# Designing a minibinder for an AAA+ ATPase domain-containing protein

The target was an AAA+ ATPase domain-containing protein from Peptostreptococcaceae, possibly a single domain of it.

Target sequence: MTYSMIKIGNKQNDKPKCIVIDRNVIIAGETGVGKTTYIKRLAENSENVLYITADEFIKDDVINLEKLKNDKISLVIVDDLYKVTDVNTFNDKVNKLNAEDIYVGLTCLEETHIKKFPVNNSYILKLNKSVDGFRSLVYIDGNNSERIKIQQA

Starting minibinder: SARDHIERVGRFRKADASEASLRELVRNAREFKAYVERNELSEGDKAEFRRVAKRLIDELAVIFHEAKKKNREIFRLAKEAIELLYEILELID

Structure prediction before any mutation:
């Protein structure tokens, strides 16, 4: 069985922060914070992680359980989630993947905008606007949170 | 010494996995991480740890998957150990 490990960035003391993905991930960020750049880099730099758009994700001939297992993908980051119109079909697909220990990154402007998606017990990566060339996100795991430095766009 | 840390981390074996042995692994990995944060490793010690870490991560992945939905504490400890090992690999890269 495969799993996805991602380096989400560096802690404030410049030490790396890595997480093993065992649940869905909310990836929040306002327009212009570099969310798409960040998640593409995350997928490129991580084994077993796939970047895809919502339009591609819903197409079974493009993405299905068999292809994901053959490619050893255990985290699928779905960009442009706002384009999803048939939420029930989308959620059914995510739930089938979760049953096989394949997790989904759910993108949004704000985490409260996607309550109807499978967000229960998710990690949250909340990207902030760049300040003086410094980019960061807040990593949230239940009641614990941590500010993470990330690479400039 | 770096070699002593690597040996302590490398003593863990999947065949002997328990909550106690996983807690010991996590403790040893945290101590080695702290050591690496303050000390430069020789290229030989880096290479040795990469070999040990690869074996450990492979073994821990099996434990992680087997413990899921069966033993929450073993699952949590295996997950933490994997995360620590990757963080050390990042530090010495």
């Amino acid at each position: 069985m495969t799993y996805s490990m991602i380096k989400i960035g560096n802690k404030q003391n410049d030490k790396p922060k890595c997480i093993v993905i065992d649940r869905n991930v909310i990836i929040a960020g306002e327009t212009g914070v570099g969310k798409t750049t960040y998640i593409k880099r995350l997928a490129e730099n991580s084994e077993n992680v796939l970047y895809i758009t919502a339009d591609e994700f819903i197409k079974d001939d493009v993405i299905n359980l068999e292809k994901l297992k053959n490619d050893k993908i255990s985290l699928v980051i779905v960009d442009d989630l706002y384009k999803v119109t048939d939420v029930n079909t989308f959620n059914d697909k995510v739930n089938k993947l979760n049953a096989e220990d394949i997790y989904v990154g759910l993108t949004c402007l704000e985490e409260t905008h996607i309550k109807k998606f499978p967000v229960n017990n998710s990690y949250i990566l909340k990207l902030n606007k760049s300040v003086d060339g410094f980019r960061s996100l807040v990593y949230i795991d239940g009641n614990n949170s941590e500010r993470i430095k990330i690479q400039q766009a | 010494s770096a070699r002593d840390h690597i040996e302590r981390v490398g003593r863990f074996r999947k065949a002997d996995a328990s909550e106690a042995s996983l807690r010991e692994l996590v403790r040893n990995a945290r101590e080695f991480k702290a050591y690496v944060e303050r000390n430069e490793l020789s290229e030989g010690d880096k290479a040795e740890f990469r070999r040990v870490a690869k074996r450990l991560i492979d073994e821990l992945a099996v434990i992680f998957h087997e413990a899921k939905k069966k033993n929450r504490e073993i699952f949590r400890l295996a997950k933490e150990a994997i995360e620590l090992l990757y963080e050390i690999l990042e530090l010495i890269d």

Nothing here was measured: every structure and binding outcome is a computed prediction.

## Helix 3 and the target's N-terminus

The first design, E37L/F64M/K68R, was a large predicted loss for binding against the starting binder, which served as the reference. On binder helix 2, L37 lay against target K15 as the glutamate had. On helix 3, M64 kept the phenylalanine's contact with target V20 and also reached Y3 and D22, while R68 preserved the salt bridge to target D101 and the hydrogen bond to Y103 but nestled less against D101.

Elsewhere, binder A61 and I82 let go of target Y3, and binder H65 lost its hydrogen bond to the backbone of target T2. A looser hold on the target's N-terminus may explain the drop.

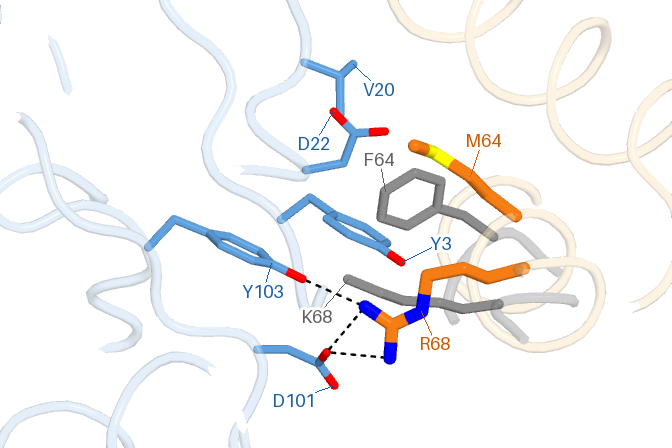
K68R and F64M near target Y3, V20, D22, D101 and Y103, with old side chains in gray, new ones in orange and target residues in blue. These views use one predicted model apiece and draw its polar contacts as dashes; the discussion ignores those that don't recur across predictions.

I57E/H65G/E83W probably left the binder holding the target far less tightly, and no reliable complex emerged. In the reference, I57 only grazed target Y3, but H65 lay against M1 and bonded to the T2 backbone. E83, on helix 4, rested on target I19 and V20 and hydrogen-bonded to the V20 backbone. Glycine has no side chain to offer, and tryptophan cannot accept a hydrogen bond as a carboxylate does, so either could have hurt.

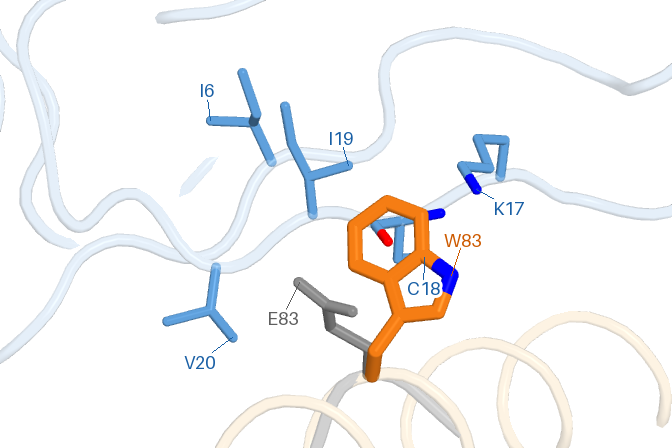
E83W laid onto the reference pose, beside target K17, C18, I19 and V20.

With H65N/K68R/K69H, predicted binding improved over the reference. N65 stayed against target M1 without the bond to T2, and R68 kept the salt bridge to target D101 without the bond to Y103. In the loop after helix 3, where K69 had made no lasting contact, H69 hydrogen-bonded to D101.

Binder E37 also gained a salt bridge to target K15, F64 reached target Y3, and K79 bonded to the target's V20 backbone. An extra polar partner for D101 is a plausible benefit, although none of the mutations was tested alone. This design became the reference.

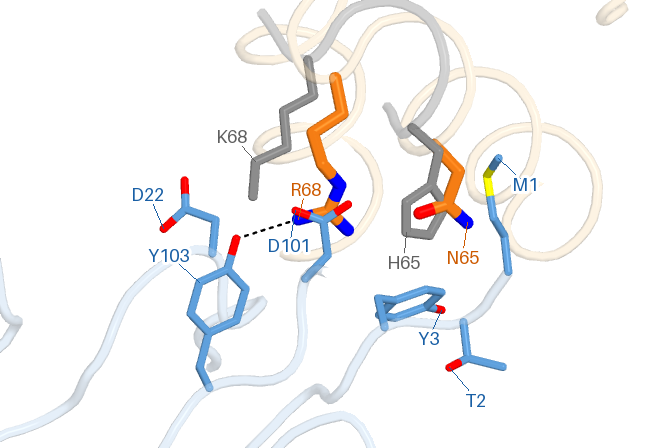
K68R and H65N with target M1, T2, Y3, D22, D101 and Y103.

## Helix 4 and the strand from P16 to V20

Next came K79L, and predicted affinity worsened sharply, with no dependable pose for the complex. This helix 4 lysine had lain across target V20 and D22 while hydrogen-bonding to Y123 and the V20 backbone. Leucine is shorter, branched and unable to form side-chain hydrogen bonds. Since nothing else changed, the site seemed to need lysine's reach, its charged tip or both.

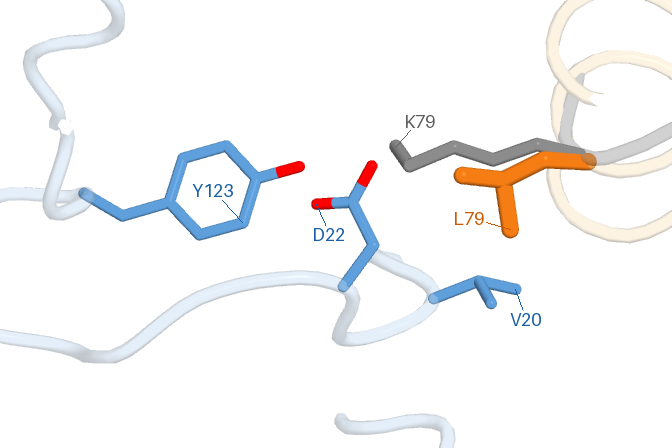
K79L superimposed on the reference pose, near target V20, D22 and Y123.

The computed outcome for F75L/E90R/L91A, compared with the reference, was a large loss, again without a trustworthy placement. F75 had rested against target D22 at one end of helix 4. At the other, E90 and L91 had covered target P16, with E90 also forming a salt bridge to target K7. Arginine would bring a positive charge toward that lysine, and alanine would cover less of the proline, but the separate costs could not be resolved.

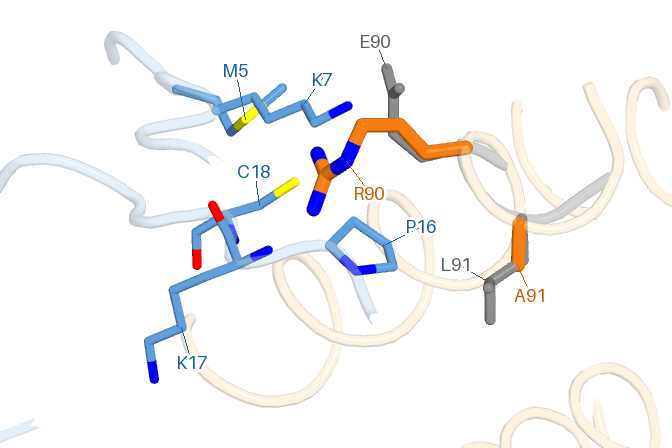
E90R and L91A on the reference pose, with target M5, K7, P16, K17 and C18.

## The contacts around target D101 and Y3

I57L/N65T/R68V was predicted to make a much weaker binder. On helix 3, L57 still only skimmed target Y3, and T65 lay against M1 as asparagine had. The clearest change was at binder position 68, where valine touched target M1 and gave up arginine's contact and salt bridge with D101. Binder E37 also lost its salt bridge to target K15. A short, nonpolar side chain was probably a poor partner for D101, though it was not tested separately.

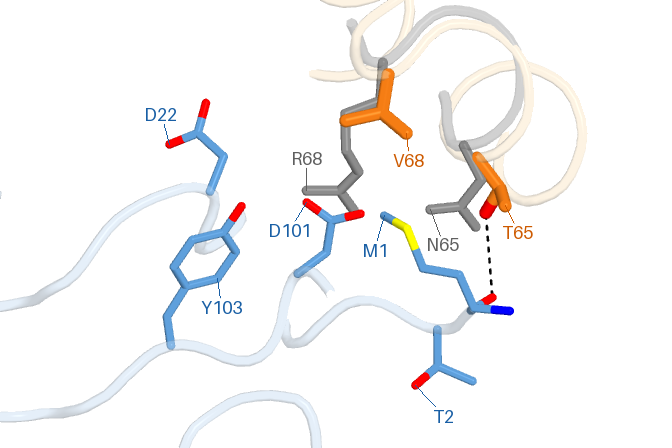
R68V and N65T among target M1, T2, D22, D101 and Y103.

F75R/I82M/E83L, all on helix 4, was a large loss for modelled binding and gave no credible complex. The original residues had met target D22 through F75, Y3 and V20 through I82, and the C18 to V20 stretch through E83. Like the earlier tryptophan, leucine at 83 could not reproduce glutamate's bond to the target backbone. That was one possible cause among the changes.

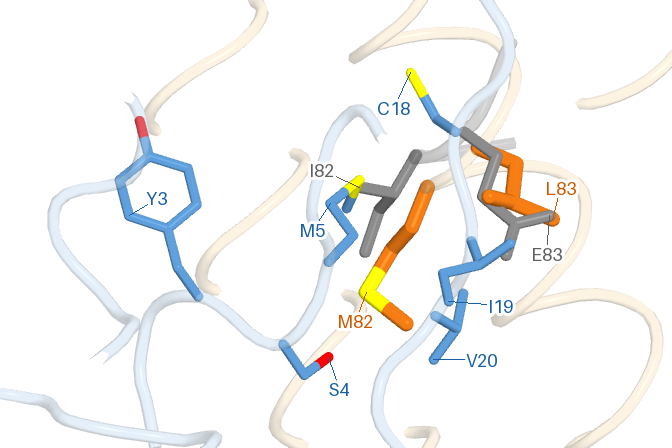
E83L and I82M beside target Y3, M5, C18, I19 and V20.

I82L probably left the binder gripping the target more tightly. Isoleucine had touched both target Y3 and V20, whereas leucine touched only Y3, so the contacts did not explain the gain. Leucine generally suits a helix better than isoleucine, which branches close to the backbone, and that may have helped. The mutation was carried into the reference.

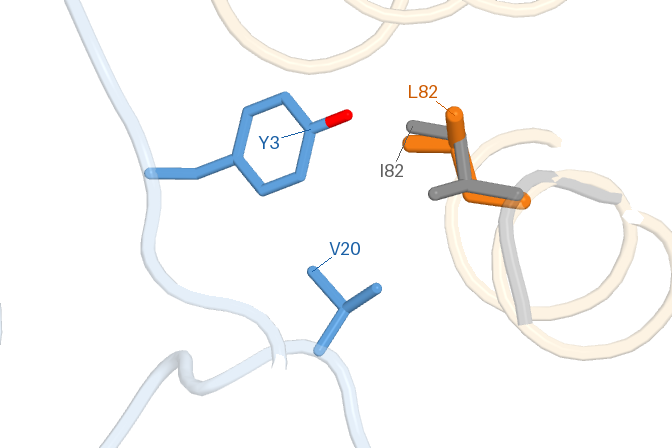
I82L next to target Y3 and V20.

With I57K/F75H/Y86F, computed binding improved over the reference. K57 remained at the fringe of target Y3. H75 replaced phenylalanine's simple contact with a hydrogen bond to target D22, a sensible pairing of a polar ring with an acid. F86 kept tyrosine's place against target Y3, M5 and C18 but lost the hydrogen bond to Y3, which was evidently dispensable in this combination.

Binder F64 also reached target D22, while K79 lost its bond to the target's V20 backbone. The credit could not be divided, and all three mutations joined the reference.

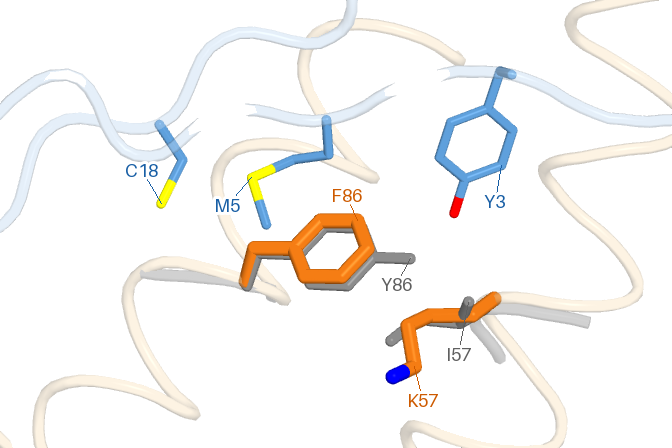
Y86F and I57K with target Y3, M5 and C18.

## The surface around target V20 and D22

K79M followed, and predicted affinity fell steeply. Methionine lay across target V20 and D22 just as lysine had, but the hydrogen bond to Y123 disappeared. New contacts from binder R68 to the target's D101 backbone and from binder F86 to target E47 did not compensate.

Methionine comes close to lysine in length and flexibility, so this result sharpened the lesson of K79L. The amino group was probably what mattered, as a hydrogen-bond donor to Y123 and perhaps as a positive charge near D22.

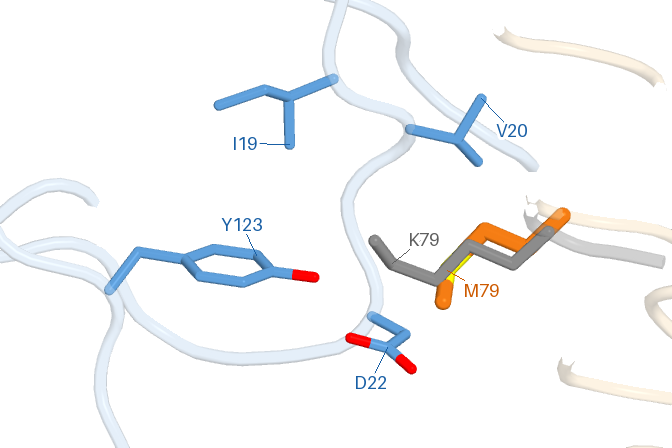
K79M near target I19, V20, D22 and Y123.

Against the reference, the predicted outcome for N65H/L82Y/L91N was a heavy loss, and the binder could not be placed reliably. N65 had by then only brushed target M1 and T2, and histidine had been accommodated there in the starting binder. Suspicion therefore fell more on the other mutations: tyrosine might have crowded the space L82 filled beside target Y3, and asparagine removed L91's nonpolar cover for target P16.

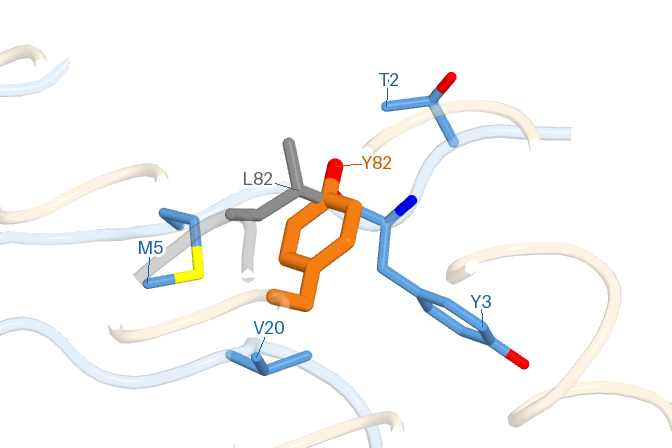
L82Y with target T2, Y3, M5 and V20.

F64I/E90R/L91P was expected to make a far weaker binder, and it too lacked a convincing pose. The F64 ring had spanned target Y3, V20 and D22, a breadth that isoleucine might not match. R90 again reversed the charge facing target K7, and proline replaced the leucine over target P16 while threatening the end of helix 4. Any of these could have contributed.

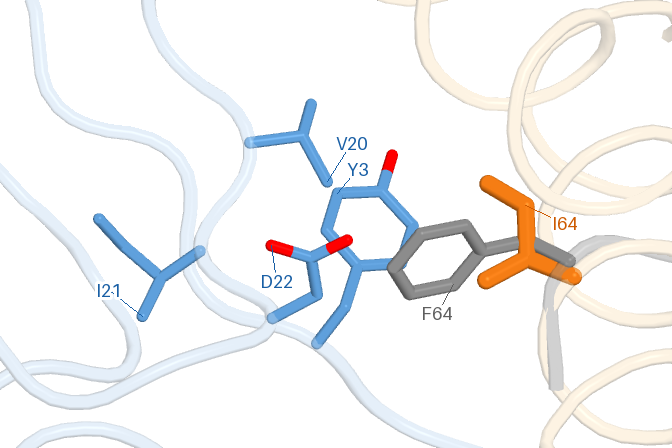
F64I laid onto the reference pose, near target Y3, V20, I21 and D22.

## Helix 4 and the patch around target M5

V9I/R68K/F86H was a predicted gain for binding. Position 9, on binder helix 1, made no lasting target contact with either side chain. The restored K68 stayed against target D101 and kept the bond to Y103 that arginine had regained by then, while exchanging the D101 salt bridge for a hydrogen bond to the D22 backbone. H86 retained the ring contacts with target Y3, M5 and C18, recovered a hydrogen bond to Y3 and reached E47.

Binder K57 also formed a salt bridge with target E47, N65 bonded to the target's T2 backbone, and L82 reached target V20. Histidine's mix of a flat ring and polar atoms plausibly suited this patch, but the gain belonged to the combination, which became the reference.

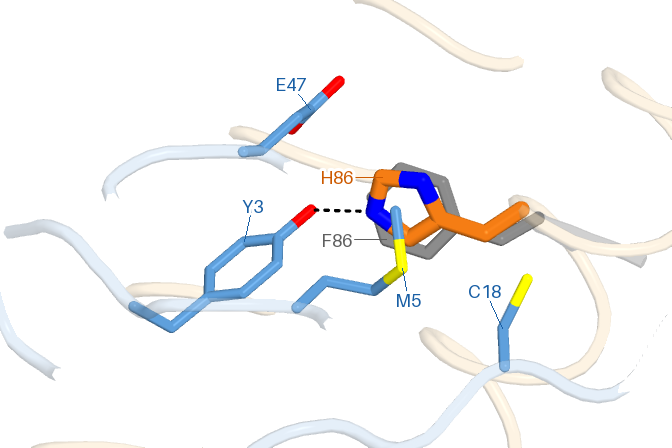
F86H with target Y3, M5, C18 and E47.

F64N/E66D/E83I probably left the binder attached far less tightly, with no dependable complex to inspect. E66, on helix 3, had only skimmed target M1. The other mutations removed F64's broad ring from target Y3, V20 and D22, and E83's hydrogen bond to the target's V20 backbone. Both losses echoed earlier designs, though neither was isolated.

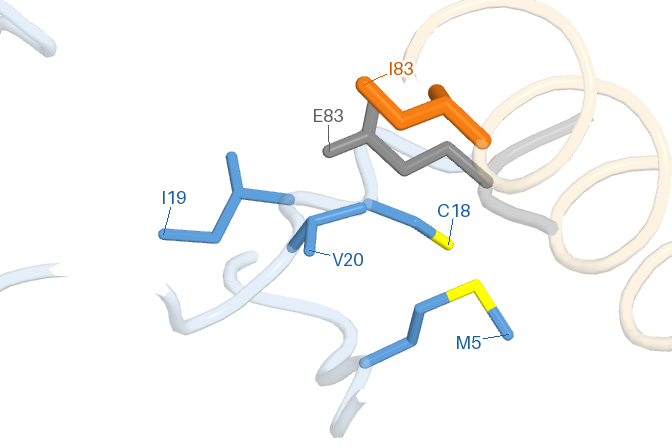
E83I beside target M5, C18, I19 and V20.

With D16N/K68R/E90F, predicted binding held about steady. Binder loop position 16 had no lasting target contact before or after. R68 restored the salt bridge to target D101 but lost the bonds to Y103 and the D22 backbone. F90 gave up the salt bridge to target K7, yet stayed against K7 and P16 and spread onto M5 and C18. Wider nonpolar contact may have offset the lost charge pairing. The reference stayed as it was.

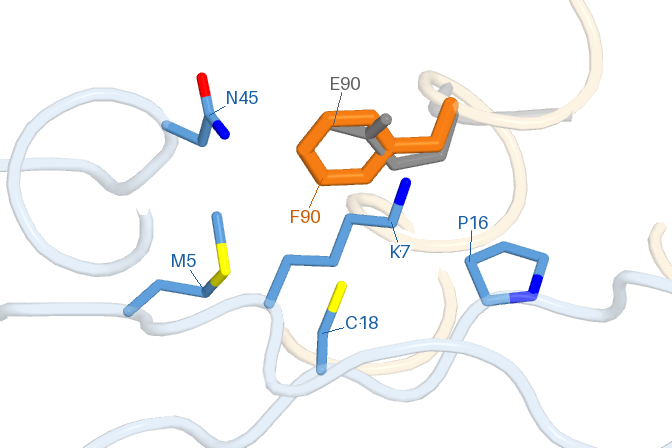
E90F with target M5, K7, P16, C18 and N45.

## What this target wants from a binder

The best design overall carried V9I/I57K/H65N/K69H/F75H/I82L/Y86H, with position 68 back at lysine. Its predicted binding was far better than the starting binder's, and its interface was modelled with confidence.

Final sequence: SARDHIERIGRFRKADASEASLRELVRNAREFKAYVERNELSEGDKAEFRRVAKRLKDELAVIFNEAKHKNREIHRLAKEALELLHEILELID

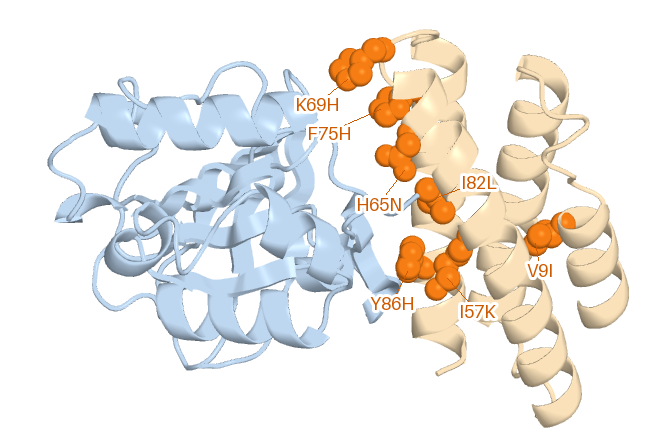
The whole final complex, with the target in pale blue, the binder in pale orange and side chains that differ from the start as orange spheres.

The predictions favored an interface carried by binder helices 3 and 4, with a nonpolar center and well-placed polar groups around it. The clearest preferences, both from single mutations, were for lysine at 79, bonding to target Y123, and for leucine over isoleucine at 82, beside target Y3. Nonpolar replacements for K79 are best avoided.

The remaining advice rests on combined mutations. The predictions favored keeping binder F64 across target Y3, V20 and D22, L91 over target P16, and E83 bonded to the target's V20 backbone, since every design that replaced one of them fared much worse. Binder E87, never varied, made a similar bond to the target's C18 backbone. Position 86 accommodated several aromatic rings, with histidine in the best design.

Around the edges, the predictions favored complementing the target's acids: binder K57 for E47, H75 for D22, and H69 with lysine or arginine at 68 for D101. Binder N65 met the target's N-terminus, and E37 paired with target K15. Facing target K7, position 90 accepted glutamate or phenylalanine, whereas arginine there, like valine at 68, appeared only in a context of much weaker predicted binding.